The target is a PPOX class F420-dependent oxidoreductase from unclassified Halobacteriales.

Target sequence: MAEDIPAQYHDLFDEPNFATFATKMPAGTPQQTVVWVDREERESVDRVLVNTERGRQKERNVQRDPLVGVCIIDPEDGYRYVSVRGRVEEVTAEGADDHADMLARQYMDVEEYPSREEEEGDRVVLRVEPLRVTGTESA

Starting minibinder: MSLQEEIIEYLEELLGQVKKPSDKKLVEAFLKMAEKMKRSPLQLKAQADQFAGNNPVMKEVSDYLEEKLGEDLFN

Here is the predicted structure of the unmutated complex.
Amino acid sequence: MAEDIPAQYHDLFDEPNFATFATKMPAGTPQQTVVWVDREERESVDRVLVNTERGRQKERNVQRDPLVGVCIIDPEDGYRYVSVRGRVEEVTAEGADDHADMLARQYMDVEEYPSREEEEGDRVVLRVEPLRVTGTESA
Amino acid sequence: MSLQEEIIEYLEELLGQVKKPSDKKLVEAFLKMAEKMKRSPLQLKAQADQFAGNNPVMKEVSDYLEEKLGEDLFN
């Protein structure tokens, strides 16, 4: 049931754009947070990766209900966006520190994720399998 | 003085006050982003908020930016 991310939207994931990440609270209402993202190339269907600290509300939400949303609006054209309805297929600490460093280099131009030693929880990767991908082209 | 210039001066002053090396590096990254016009004040606040739960300096930066951006953007 996975749906691949069309090539026309790859730049939105690969460039350091802020994404909105939607998860479901215990009561079923949506929670939205601003996150860093990237795209993991796969043989058949690419994945969307989100890095967070274990214990954050978004991480607890996906442990209970893996259905999520990811939306990226082109910062240079507000009419161009990509929207992913997905399912978190994996929550893993494996490689998560290195992934956080890579994202920090892309988003902040720093060598490694800042202030990591002050975090109490492990870093984890939320690996999102896209189920439906929609969006618009620039005008 | 422009909003951008005010933010840069704030970050330069903050950089001179912070002691912890990890905090210095983080403030330097924000200063660089503000100087290069890579991130709008709203985007700078969003990024500070990613750290504010665990970092008091970034909470202070977030609060400063909220004040400069005005209440209507966050109500």
């Amino acid at each position: 049931m996975a749906e691949d991310i069309p090539a026309q939207y790859h730049d939105l994931f690969d460039e350091p754009n802020f994404a909105t990440f939607a998860t479901k609270m215990p009561a079923g209402t949506p929670q939205q947070t601003v996150v860093w993202v990237d795209r993991e190339e796969r043989e058949s269907v690419d994945r969307v990766l989100v890095n967070t600290e274990r214990g954050r509300q978004k991480e607890r939400n996906v442990q209970r209900d893996p259905l999520v949303g990811v939306c990226i609006i082109d910062p240079e054209d507000g009419y161009r966006y990509v929207s992913v309805r997905g399912r978190v297929e994996e929550v893993t600490a494996e490689g998560a520190d290195d992934h956080a460093d890579m994202l920090a280099r892309q988003y902040m131009d720093v060598e490694e994720y800042p202030s990591r030693e002050e975090e109490e929880g492990d870093r984890v990767v939320l690996r999102v399998e896209p189920l439906r991908v929609t969006g618009t082209e620039s005008a | 003085m422009s909003l951008q210039e005010e933010i840069i001066e704030y970050l330069e002053e903050l950089l001179g006050q912070v002691k912890k090396p990890s905090d210095k590096k983080l403030v330097e990254a924000f200063l660089k982003m503000a100087e290069k016009m890579k991130r709008s004040p709203l985007q700078l606040k969003a990024q500070a908020d990613q750290f504010a739960g665990n970092n008091p300096v970034m909470k202070e930066v977030s609060d400063y930016l909220e004040e400069k951006l005005g209440e209507d953007l966050f109500n």

All structures and binding effects here are model predictions, so experiments might show something different.

Q: What happens on swapping the binder's lysine 19 to glutamate, glutamine 43 to phenylalanine, glutamine 47 to asparagine and tyrosine 64 to phenylalanine? The starting design has no reliable placement on the target, so its contacts are unknown.

A: The combination is predicted to be deleterious. This mutant cannot be placed reliably either, and the start remains the best design so far.

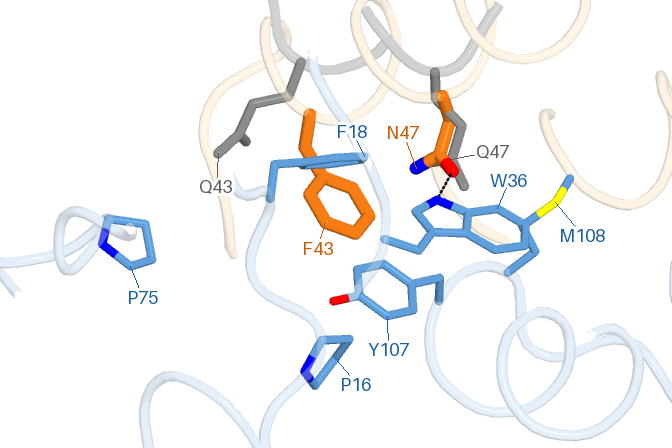
Binder glutamine 47 to asparagine and glutamine 43 to phenylalanine near target Phe18, Trp36 and Tyr107, with old side chains gray, new ones orange and target residues blue. The close-ups each come from a single predicted structure, whose polar contacts are dashed; the text counts only contacts that most of the models share.

Q: What about aspartate 23 to glutamate, leucine 26 to glutamine, glutamine 50 to phenylalanine and phenylalanine 51 to tyrosine, in the binder's second and third helices?

A: These swaps are predicted to be deleterious, with no dependable contacts to explain why.

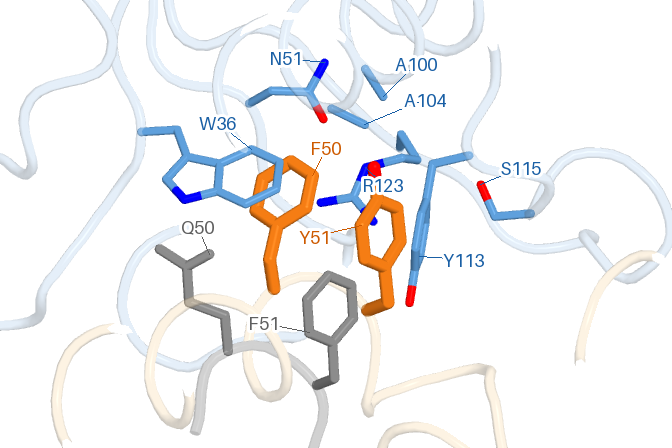
Binder phenylalanine 51 to tyrosine and glutamine 50 to phenylalanine, with target Trp36 and Tyr113.

Q: How does the binder respond to phenylalanine 30 to tryptophan, loop arginine 39 to tyrosine, glutamine 43 to tyrosine and phenylalanine 51 to leucine?

A: The predicted effect is deleterious. Aromatic rings often anchor interfaces, but no clear docking emerges.

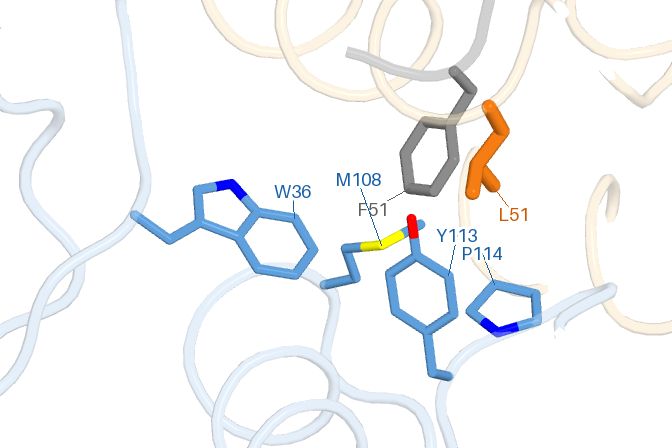
Binder phenylalanine 51 to leucine, with target Trp36, Met108, Tyr113 and Pro114.

Q: What comes of serine 22 to leucine, phenylalanine 30 to histidine, glutamine 47 to histidine and phenylalanine 51 to tyrosine, all in binder helices?

A: This mutant is also predicted to be deleterious, and its placement stays uncertain.

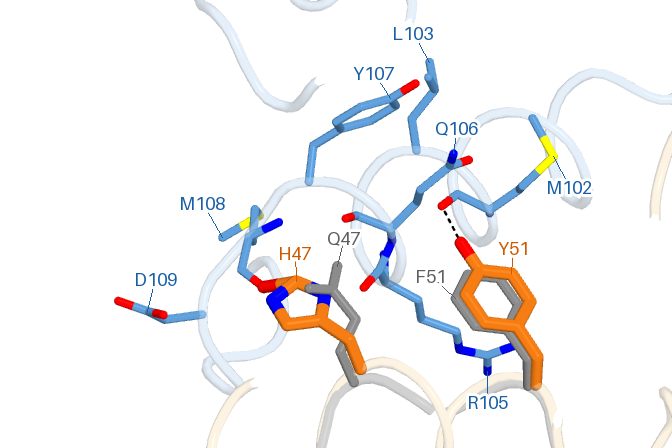
Binder glutamine 47 to histidine and phenylalanine 51 to tyrosine near target Tyr107 and Met108, with the old binder overlaid on the new pose.

Q: And lysine 32 to proline, alanine 46 to glycine, glutamine 47 to glutamate and phenylalanine 51 to valine, in the same helices?

A: Together they are predicted to be deleterious. No contacts can be trusted, though proline and glycine may destabilize the helices.

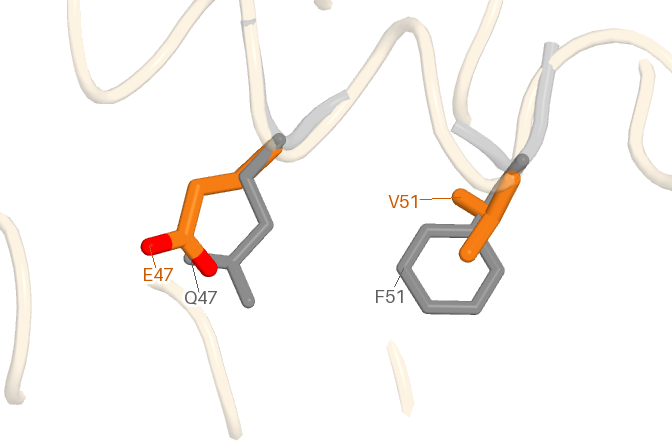
Binder phenylalanine 51 to valine and glutamine 47 to glutamate, with the old binder overlaid on the new pose and no target residue nearby.

Q: What if only the binder's second helix changes, with leucine 26 to alanine, alanine 29 to isoleucine, phenylalanine 30 to glutamine and lysine 32 to tryptophan?

A: The result is predicted to be deleterious, again without an interface to interpret.

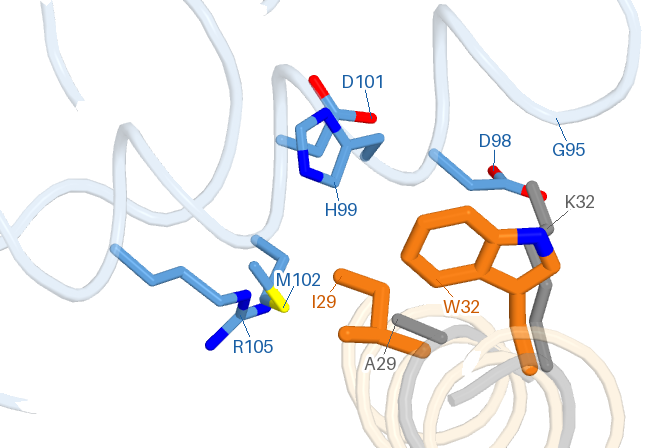
Binder alanine 29 to isoleucine and lysine 32 to tryptophan near target His99 and Met102, with the old binder overlaid on the new pose.

Q: How do the binder swaps leucine 26 to phenylalanine, arginine 39 to leucine, glutamine 47 to glutamate and phenylalanine 51 to alanine fare?

A: They are predicted to be deleterious. Docking remains unresolved, and the starting sequence stands.

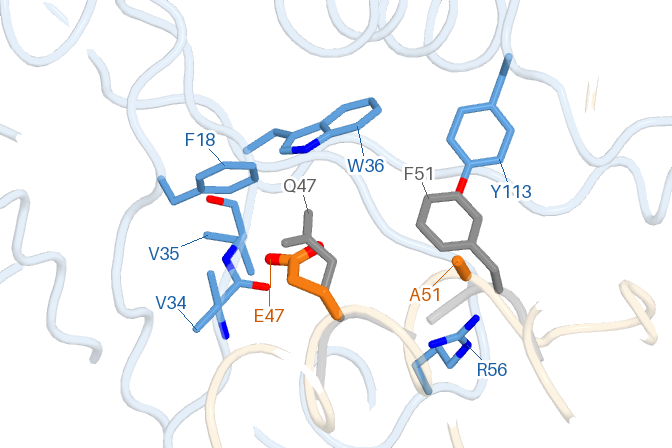
Binder glutamine 47 to glutamate and phenylalanine 51 to alanine near target Phe18 and Trp36, with the old binder overlaid on the new pose.

Q: What about the binder's methionine 33 to leucine, methionine 37 to proline, alanine 46 to asparagine and glutamine 47 to asparagine, spanning those helices and their connecting loop?

A: This mutant is predicted to be beneficial and becomes the best design so far, with a well-defined interface. Binder Leu33 rests against target Met108, and binder Asn46 against target Phe18 and Val34. Binder Asn47 touches target Phe18 and Met108 and hydrogen bonds to Trp36 and the Tyr107 backbone. The loop's Pro37 makes no lasting contact.

Asparagine's short amide plausibly suits the polar groups on this otherwise greasy surface. Yet Asn47 also appears in the first mutant, so any benefit seems to depend on its company.

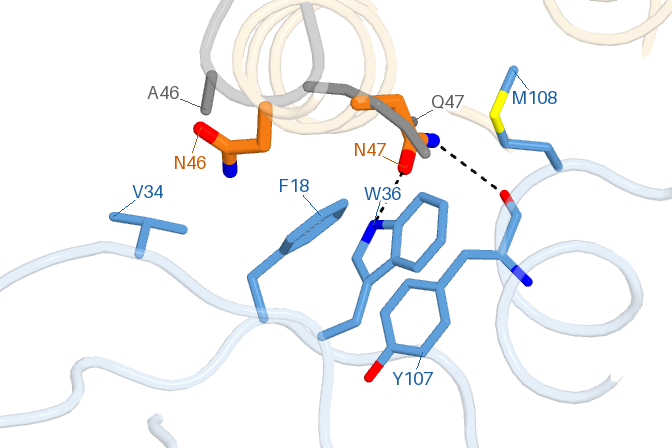
Binder glutamine 47 to asparagine and alanine 46 to asparagine, with target Phe18, Val34, Trp36 and Tyr107.

Q: What follows from lysine 36 to leucine and phenylalanine 51 to methionine? The binder's loop lysine forms a salt bridge with target Asp109, while its phenylalanine nestles among target Trp36, Met108, Tyr113 and Pro114.

A: The pair is predicted to be deleterious, and the placement becomes unreliable. Losing the charge pair, the ring's packing or both could be responsible.

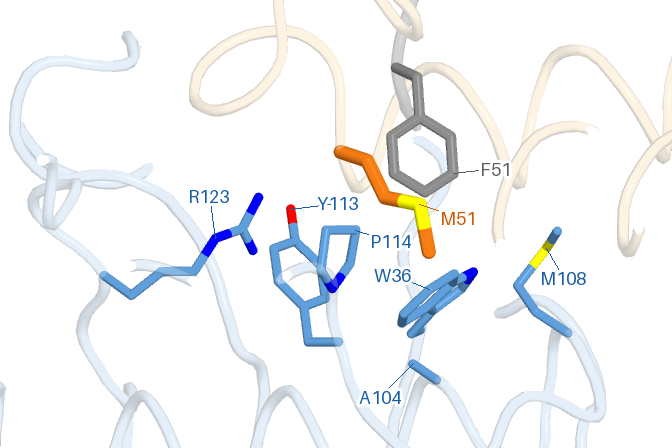
Binder phenylalanine 51 to methionine, with target Trp36, Met108, Tyr113 and Pro114.

Q: How about the binder's asparagine 46 to aspartate and asparagine 47 to leucine? Both touch target Phe18, and the latter hydrogen bonds to target Trp36 and Tyr107.

A: The prediction is deleterious, with no settled docking. Leucine's side chain cannot make those hydrogen bonds, and a charged aspartate may sit poorly against a nonpolar patch.

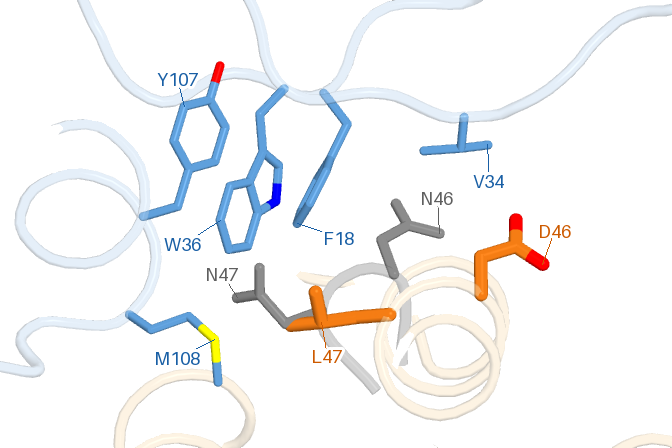
Binder asparagine 47 to leucine and asparagine 46 to aspartate, with target Phe18, Trp36 and Tyr107.

Q: What do glycine 53 to lysine, in a binder loop, and leucine 69 to alanine, in its fourth helix, do? Neither old residue consistently touches the target.

A: They are predicted to be strongly beneficial, and both carry forward. Binder Lys53 lies against target Arg56 despite their like charges, while Ala69 makes no regular contact. Binder Leu26 now reaches target Ser115, and binder Asn54 and Asn55 reach target Glu118. Meanwhile, binder Arg39 loses its bonds to target Tyr107 and Asp109, and binder Asn47 leaves target Met108.

Replacing a flexible glycine may steady the loop, but the contacts alone do not explain so large a gain.

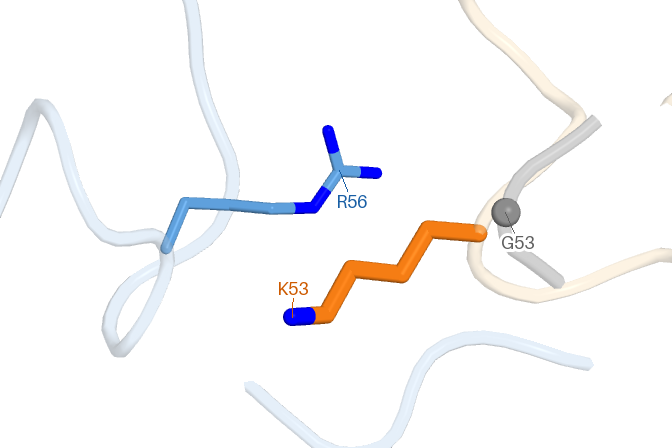
Binder glycine 53 to lysine, with target Arg56.

Q: What about lysine 25 to histidine, leucine 26 to isoleucine, lysine 36 to glutamate and lysine 53 to aspartate? Binder Lys25 has no regular partner, Leu26 touches target Pro114 and Ser115, Lys36 pairs with target Asp109, and Lys53 meets target Arg56.

A: This set is predicted to be strongly deleterious. Binder His25 and Ile26 touch target Pro114, but Glu36 puts a negative charge beside target Asp109. Binder Asp53 has no stable contact, and its loop lets go of target Glu118. Repulsion and lost loop packing probably outweigh new backbone hydrogen bonds elsewhere.

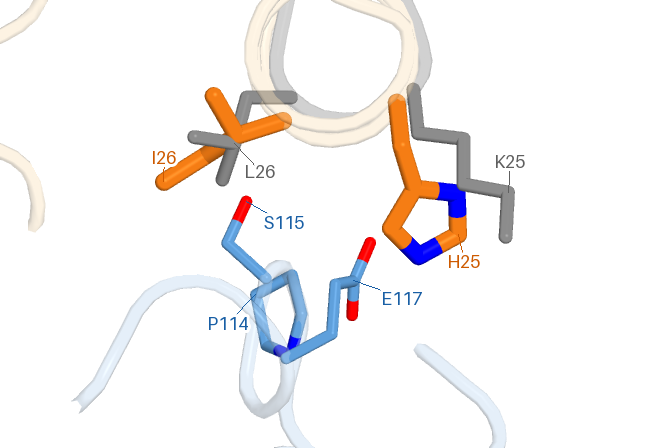
Binder leucine 26 to isoleucine and lysine 25 to histidine, with target Pro114 and Ser115.

Q: How does the binder take alanine 29 to glutamate, phenylalanine 30 to tyrosine, asparagine 47 to isoleucine and phenylalanine 51 to tyrosine? Ala29 grazes target Met108 and Val110, both phenylalanines press on Met108, and Asn47 bonds to target Trp36 and Tyr107.

A: A strongly deleterious effect is predicted, and the docking turns uncertain. The swaps likely invert the preferred pattern, adding polar groups at greasy contacts while removing a hydrogen-bonding amide.

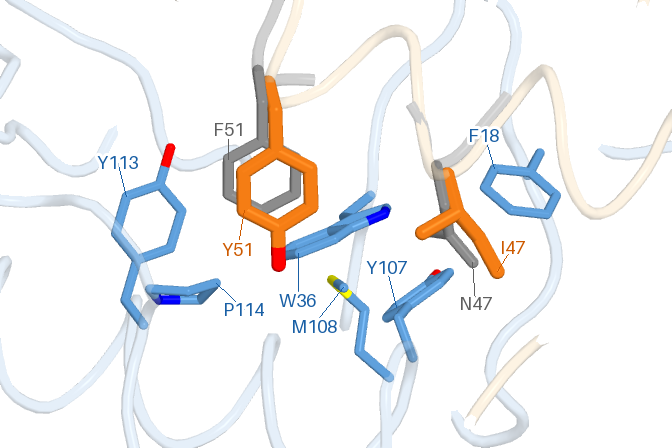
Binder phenylalanine 51 to tyrosine and asparagine 47 to isoleucine, overlaid on the earlier pose near target Trp36 and Met108.

Q: And leucine 26 to proline, glutamine 50 to isoleucine, lysine 53 to isoleucine and asparagine 54 to aspartate? Binder Leu26 and Lys53 touch target Pro114 and Arg56, respectively. Binder Gln50 leans on target Trp36 and bonds to the Val34 backbone, while binder Asn54 bonds to target Glu53 and touches Glu118 and Glu119.

A: These are predicted to be strongly deleterious, leaving no trustworthy interface. Proline may distort the helix, isoleucine cannot replace glutamine's hydrogen bond, and the glutamates may repel aspartate.

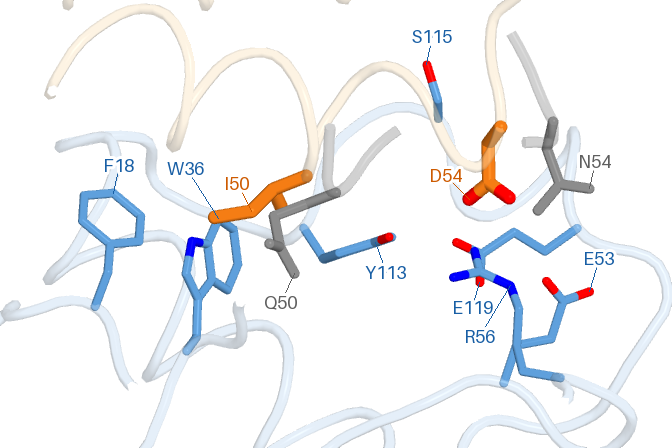
Binder asparagine 54 to aspartate and glutamine 50 to isoleucine, overlaid on the earlier pose near target Trp36, Glu53 and Glu119.

Q: What comes of serine 22 to valine, glutamine 43 to tyrosine, alanine 52 to leucine and asparagine 54 to serine? Binder Ser22 hydrogen bonds to target Glu118, Gln43 touches target Phe18, Ala52 has no regular partner, and Asn54 bonds to target Glu53.

A: The mutant is predicted to be strongly beneficial and becomes the best design so far. Binder Val22 sits against target Ser115 and Glu118. Binder Tyr43 keeps the contact with target Phe18 and adds a hydrogen bond to the Tyr107 backbone.

In the binder loop, Leu52 finds no lasting partner and Ser54 only brushes the target, but Lys53 gains a salt bridge with target Glu53. Binder Leu26 and Asn55 slip off target Ser115 and Glu118, respectively. The added packing and bonds plausibly outweigh the losses, though no single swap can be credited.

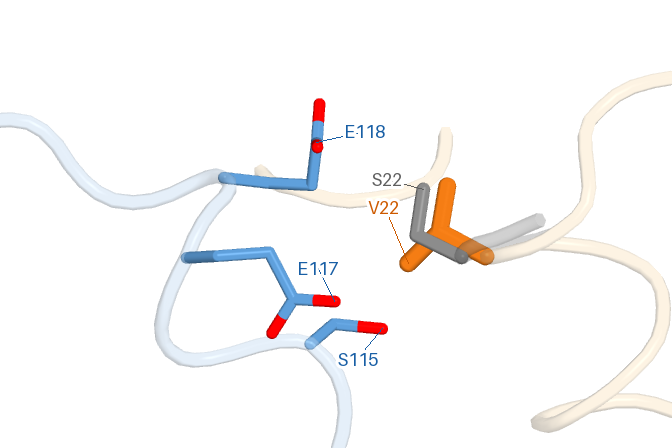
Binder serine 22 to valine, with target Ser115, Glu117 and Glu118.

Q: What about leucine 26 to lysine, leucine 33 to alanine, phenylalanine 51 to leucine and serine 54 to aspartate? In order, these binder residues meet target Pro114, Met108, the Trp36 cluster and, lightly, Ser115, Glu118 and Glu119.

A: The swaps are predicted to be strongly deleterious, and the binder loses its clear placement. Weaker hydrophobic packing and an acid near glutamates are likely causes.

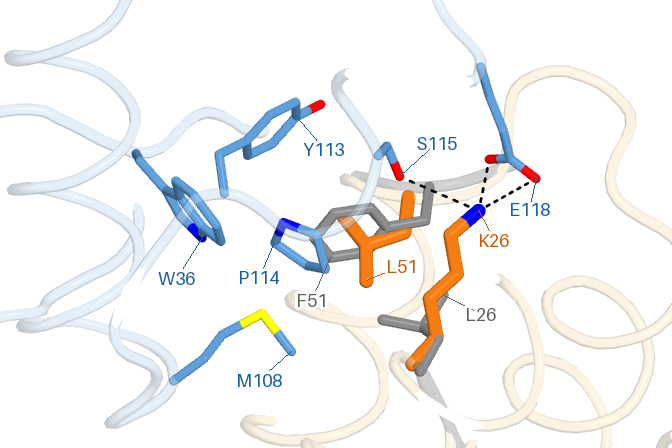
Binder phenylalanine 51 to leucine and leucine 26 to lysine, with target Trp36, Met108 and Pro114.

Q: How do phenylalanine 30 to methionine, tyrosine 43 to asparagine, asparagine 46 to proline and asparagine 55 to serine fare? Binder Phe30 touches target Met108, Tyr43 and Asn46 touch target Phe18, and Tyr43 and Asn55 bond to target Tyr107 and Ser115, respectively.

A: Strongly deleterious is the prediction, with no dependable docking. Removing aromatic rings and putting proline in the third helix could each contribute.

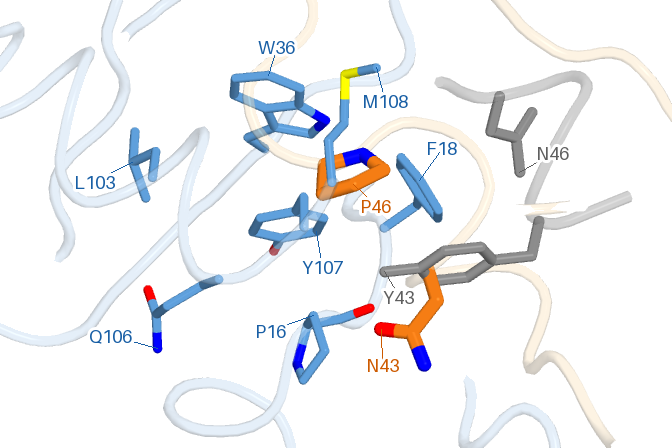
Binder tyrosine 43 to asparagine and asparagine 46 to proline, overlaid on the earlier pose near target Phe18 and Tyr107.

The best design overall, predicted to be far better than the start, carries Val22, Leu33, Pro37, Tyr43, Asn46, Asn47, Leu52, Lys53, Ser54 and Ala69.

Final sequence: MSLQEEIIEYLEELLGQVKKPVDKKLVEAFLKLAEKPKRSPLYLKNNADQFLKSNPVMKEVSDYLEEKAGEDLFN

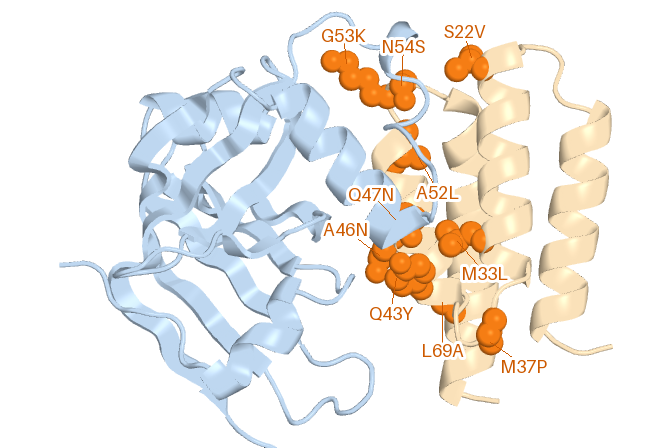
The final complex, with the target pale blue, the binder pale orange and side chains that differ from the start as orange spheres.

Because every mutant combines swaps, preferences at single positions are inferences. The predictions favor a hydrophobic center: binder Phe51 among target Trp36, Met108, Tyr113 and Pro114, supported by binder Phe30 and Leu33 on Met108 and binder Leu26 on Pro114. Beside it, they favor side chains that both pack and hydrogen bond, with binder Tyr43 and Asn47 reaching the target's Tyr107 backbone and Gln50 its Val34 backbone. Binder Asn46 helps cover target Phe18.

Around the rim, the predictions favor positive charges at binder positions 36 and 39 facing target Asp109, and at 53 facing target Glu53, along with uncharged binder Val22 and Asn55 near target Ser115. They disfavor mutants that replace binder Phe51, make position 47 hydrophobic, put proline in the interface helices, or place acids at binder positions 36, 46, 53 or 54.